Scientist: The target is a GrlR family regulatory protein from Vibrio: MKEGIYQVSFLSSQCICGQGILVIKDGSVNGGDSGFIYSGKLYDRQGKCHVELMVKQWNERAESIFGAIDQFQLTLEANRVGDDHFTATGCIFNWPQARLTIEGQYLAQAA

The starting antibody Fv, numbered sequentially along each chain, is: VH: QVQLQQSGAELVRPGTSVKVSCKASGYTLTSFLMEWIKQRPGQGLEWIGVIAPKMDLTNYNEKFRVKATLTADKSSSTAYMQLSSLTSDDSAVYFCARGNLNYWGQGTLVTVSA VL: DIVMTQAAPSVPVTPGESVSISCRSSKSSDDFFYTARIFWFLQRPGQSPQVLIYRNSKRFSGVPDRFSGSGSGTAFTLRISRVEAEDVGVYYCMQSWQPIRTFGSGTRLEIK

Colleague: All structures and binding outcomes here are computed, not measured.

Scientist: What happens with heavy-chain L33N and L57I plus light-chain Y34F?

Colleague: Predicted affinity increases, making this variant the reference. Heavy-chain N33, in CDR-H1, trades packing against target I69 for a hydrogen bond to the target's F66 backbone. Heavy-chain I57, in CDR-H2, leaves target F66 but stays against W95, Q97 and A98. Light-chain position 34 has no stable contact either way. The new bond may help, but no substitution is isolated.

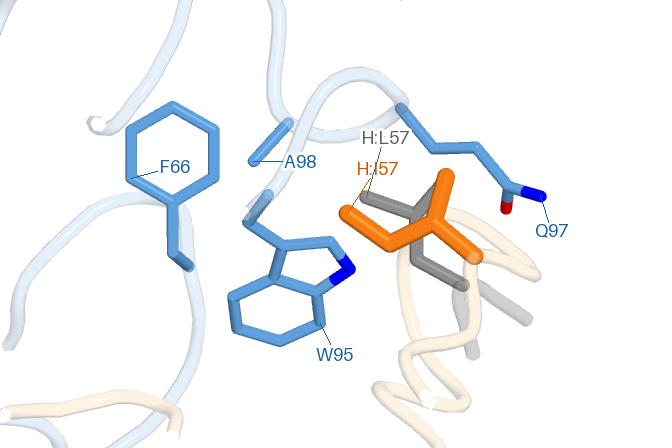
Heavy-chain L57I, with the old side chain gray, the new one orange, and target F66, W95, Q97 and A98 blue. Here and below, any dashes link polar atoms that lie close in one sampled model; the description keeps to bonds found in a majority of the models.

Scientist: And light-chain D31H and T35D, in CDR-L1?

Colleague: This variant is predicted to bind more tightly and becomes the reference. Light-chain H31 grazes target M54. Light-chain position 35, previously just brushing target Q71, now bonds to it through the backbone and forms a salt bridge with target K56, a plausible source of the gain. Light-chain F33 also shifts from target E52 onto I37 and S39.

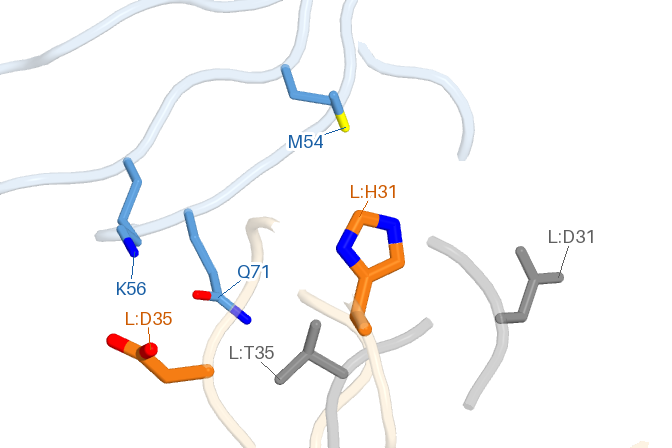
Light-chain T35D and D31H near target M54, K56 and Q71, with the old binder overlaid on the new pose.

Scientist: What about heavy-chain T58L with light-chain F34G?

Colleague: It is far less likely to bind, by the model, which finds no reliable placement. In the reference, heavy-chain T58 makes backbone hydrogen bonds to target W95 and Q97, and light-chain F34 now rests against target M54, Q71, F72 and Q73. Glycine removes that ring and may loosen the loop, though either substitution could be responsible.

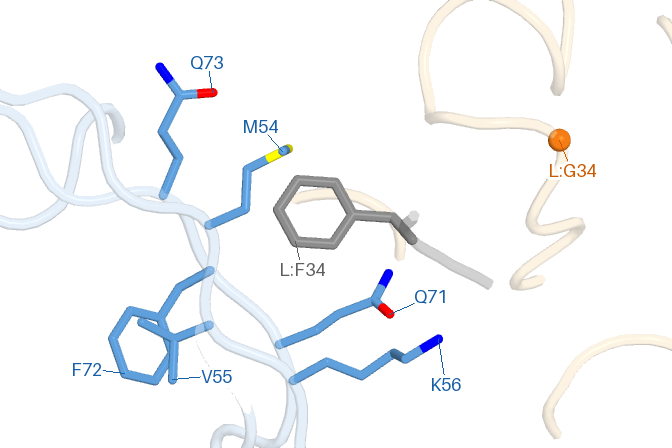
Light-chain F34G overlaid on the earlier pose, near target M54, Q71, F72 and Q73.

Scientist: Heavy-chain F32V with light-chain D35N?

Colleague: Predicted affinity decreases. Heavy-chain V32 packs against target A68, which phenylalanine only grazes. Light-chain N35 keeps the backbone bond to target Q71 but, being neutral, loses the K56 salt bridge, probably the greater cost.

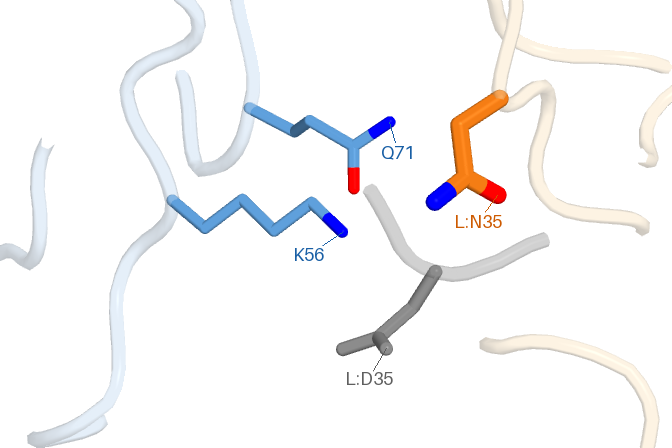
Light-chain D35N near target K56 and Q71, with the old binder overlaid on the new pose.

Scientist: How do heavy-chain I57T and light-chain F33V fare?

Colleague: The variant is predicted to bind much more weakly. Heavy-chain T57 keeps its packing and adds a hydrogen bond to target W95. Light-chain F33 covers target I37, Y38, S39, M54, V55 and K56, whereas valine retains only the backbone bond to K56. It seems too small to span those strands.

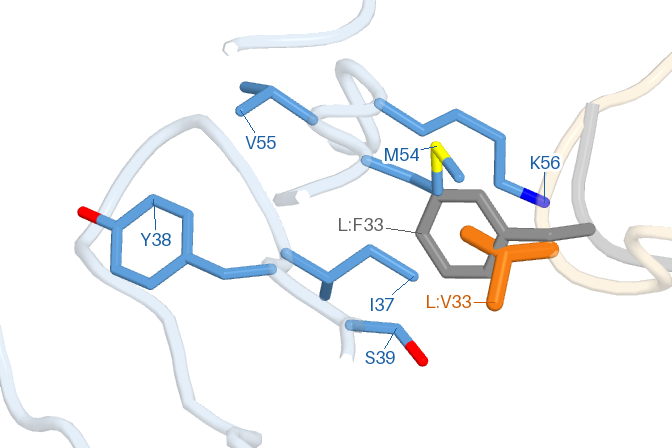
Light-chain F33V beside target I37 to S39 and M54 to K56.

Scientist: And heavy-chain N33Y and N59M with light-chain R37K?

Colleague: That is inferior by the score. Heavy-chain Y33 keeps the bond to target F66 and adds packing against F66, I69 and W95. However, heavy-chain M59 loses asparagine's hydrogen bond to the target's N94 backbone, and light-chain K37 still pairs with target D70 but no longer bonds to Q71. The added packing may not repay the lost bonds.

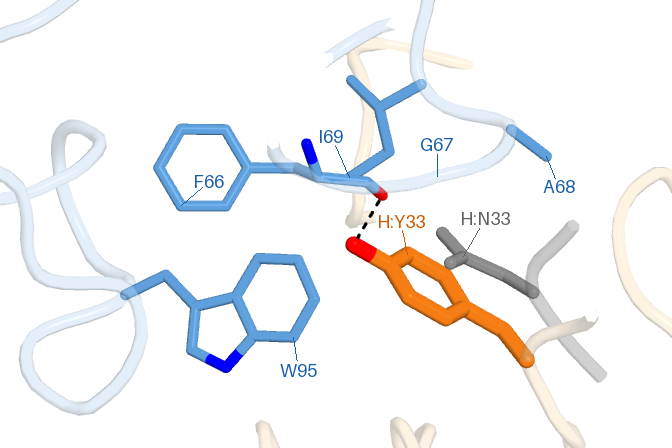
Heavy-chain N33Y with target F66 to I69 and W95.

Scientist: Heavy-chain S31P and A52S?

Colleague: They are predicted to be harmless but bring no gain, so the reference stays. Heavy-chain position 31 skims target E63 and G67 either way. Heavy-chain S52 gives up alanine's contact with target W95, suggesting that this small contact is dispensable.

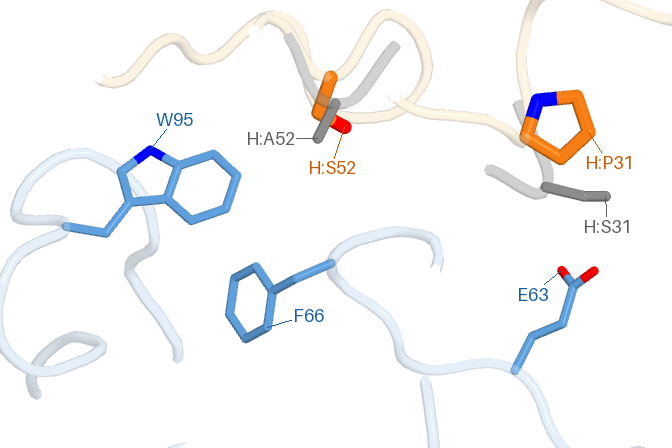
Heavy-chain S31P and A52S near target E63, F66 and W95.

Scientist: What of heavy-chain F32W and T58L with light-chain D35Q?

Colleague: Predicted affinity decreases sharply, and no dependable complex emerges. Tryptophan adds bulk beside target A68, and glutamine cannot form the salt bridge to target K56. Both variants with heavy-chain T58L lack a reliable pose, so threonine may support the backbone shape there, but that substitution never appears alone.

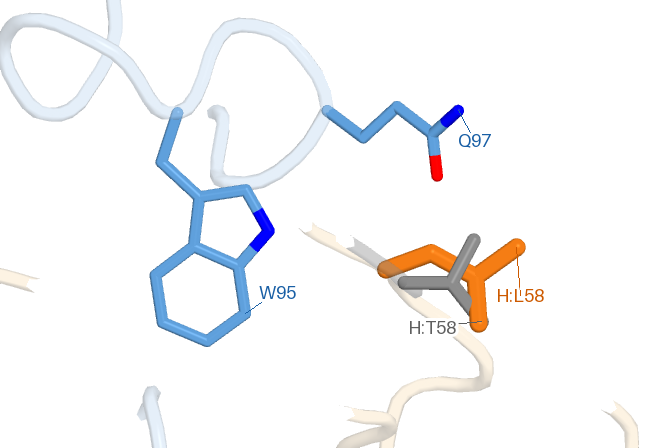
Heavy-chain T58L with target W95 and Q97.

Scientist: Heavy-chain M55L with light-chain F33P?

Colleague: The pair is predicted to be harmful. Heavy-chain L55 stays against target F66 and exchanges S12 for Q14. Light-chain P33 keeps only target M54 from phenylalanine's broad patch. Proline lacks both the aromatic ring and a backbone NH, which may explain the lost packing and the lost bond to target K56.

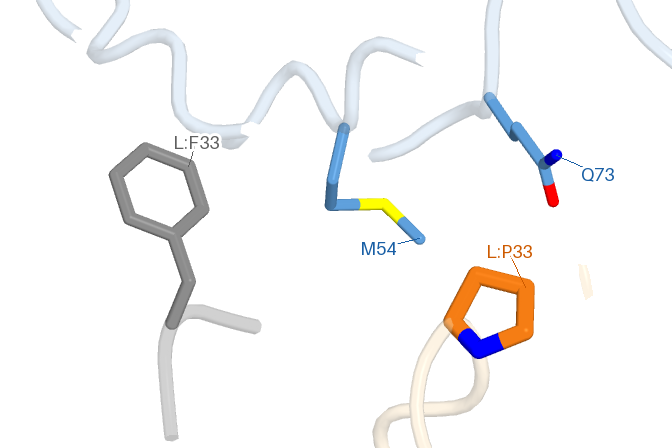
Light-chain F33P near target M54 and Q73, with the old binder overlaid on the new pose.

Scientist: And light-chain F32Y with F33I?

Colleague: This variant is predicted to bind more weakly. Light-chain Y32 moves from target M54 to hydrogen-bond with S39. Light-chain I33 keeps the backbone bond but stops packing against target Y38, V55 and K56. Hydrophobicity alone apparently cannot replace the ring's reach.

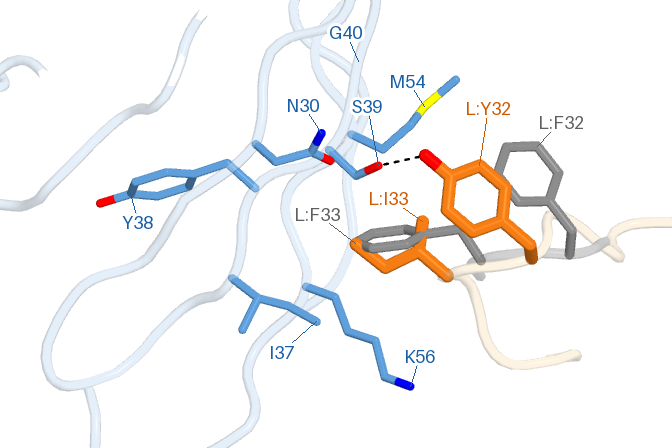
Light-chain F33I and F32Y with target I37, Y38, S39, M54 and K56.

Scientist: How about light-chain D35E and P99L?

Colleague: Predicted affinity is about unchanged, and neither is carried forward. Light-chain E35 preserves the salt bridge to target K56, suggesting that charge matters more than length. In CDR-L3, light-chain L99 remains against target W95 while swapping N94 for I69 and I92.

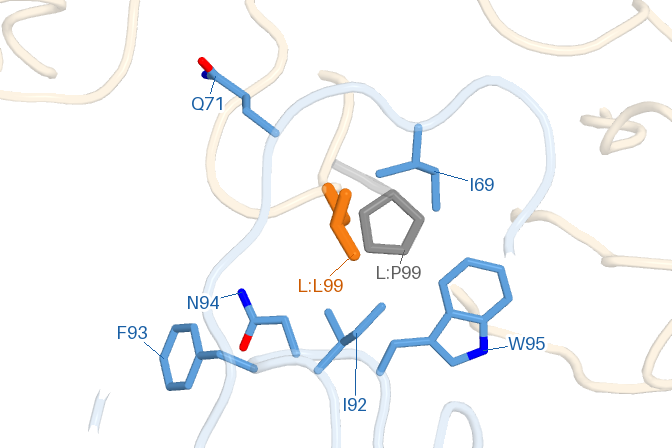
Light-chain P99L with target I69, I92, N94 and W95.

Scientist: Heavy-chain K54N and N100I with light-chain F34W?

Colleague: That is far inferior by the score. Heavy-chain N54 bonds to the target's I65 backbone, replacing faint contacts with Q14 and C15. In CDR-H3, heavy-chain I100 loses asparagine's bond to the target's A68 backbone. Light-chain W34 touches the same residues as phenylalanine. The lost bond or larger ring could matter, but the contacts hardly explain so large a drop.

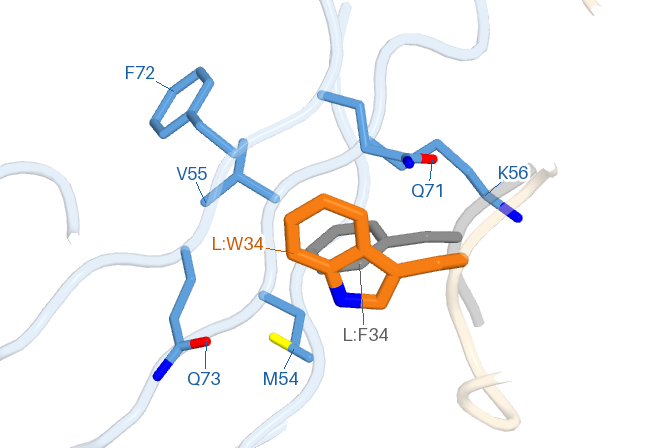
Light-chain F34W beside target M54 to K56 and Q71 to Q73.

Scientist: What about heavy-chain N59K with light-chain R37E and I100A?

Colleague: By the model, binding is much less likely. Heavy-chain K59 keeps asparagine's contacts, and light-chain A100 loses only a slight touch on target N94. Light-chain E37 replaces the salt bridge to target D70 with a like charge, while light-chain R55 and K58 lose their bridges to target E60. This wider loss of charge pairing may be the cause.

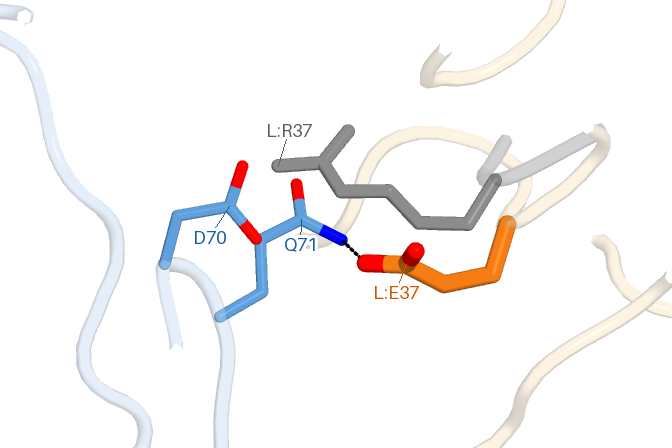
Light-chain R37E with target D70 and Q71.

Scientist: Heavy-chain F32Y with light-chain S29L?

Colleague: Predicted affinity increases, and this becomes the reference. Heavy-chain Y32 loses the faint contact with target A68, and light-chain position 29 has no stable contact before or after. Light-chain I100 settles against target N94, but the contacts do not clearly explain the gain.

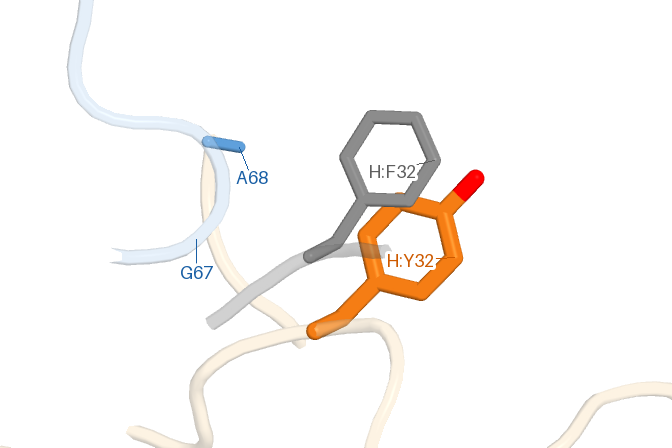
Heavy-chain F32Y near target G67 and A68.

Scientist: And heavy-chain M55E and N100K with light-chain R37D?

Colleague: It is about level by the score, so the reference stands. Heavy-chain E55 turns packing against target S12 into a hydrogen bond, and heavy-chain K100 brushes target Q57 as well as A68. Light-chain D37 loses the salt bridge and puts a like charge near target D70. Gains elsewhere, including a backbone bond between heavy-chain N33 and target G67, may compensate.

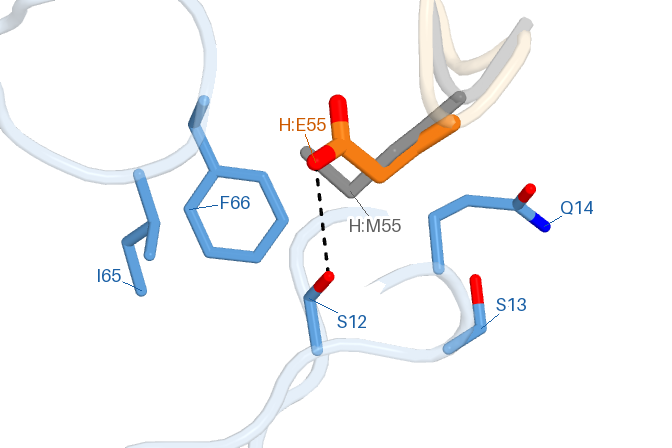
Heavy-chain M55E with target S12, Q14 and F66.

Scientist: Which design is best overall?

Colleague: The one carrying heavy-chain F32Y, L33N and L57I with light-chain S29L, D31H, Y34F and T35D. It is predicted to bind far more tightly than the start, with a confidently modelled interface: VH: QVQLQQSGAELVRPGTSVKVSCKASGYTLTSYNMEWIKQRPGQGLEWIGVIAPKMDITNYNEKFRVKATLTADKSSSTAYMQLSSLTSDDSAVYFCARGNLNYWGQGTLVTVSA VL: DIVMTQAAPSVPVTPGESVSISCRSSKSLDHFFFDARIFWFLQRPGQSPQVLIYRNSKRFSGVPDRFSGSGSGTAFTLRISRVEAEDVGVYYCMQSWQPIRTFGSGTRLEIK

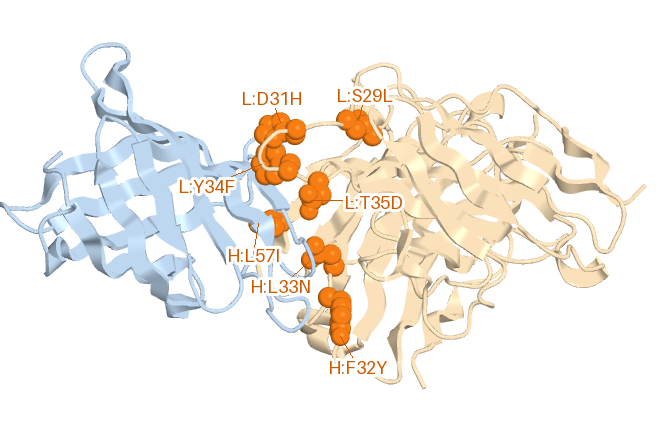
The final complex, with the target pale blue, the binder pale orange and side chains that differ from the start as orange spheres.

Scientist: So what does this target want from a binder?

Colleague: Because substitutions come in groups, individual preferences are inferences. The predictions favor phenylalanines at light-chain 33 and 34, covering the target's strands around M54, and an acidic side chain at light-chain 35 to pair with target K56. Basic light-chain R37, R55 and K58 complement target D70 and E60, although one combination tolerates aspartate at light-chain 37.

Around target F66 and W95, they favor packing from heavy-chain V50, M55 and I57 and a nonpolar light-chain 99, alongside hydrogen bonds from heavy-chain N33, N59 and the T58 backbone. They argue against losing the ring at light-chain 33, glycine or tryptophan at light-chain 34, a neutral light-chain 35, and leucine at heavy-chain 58.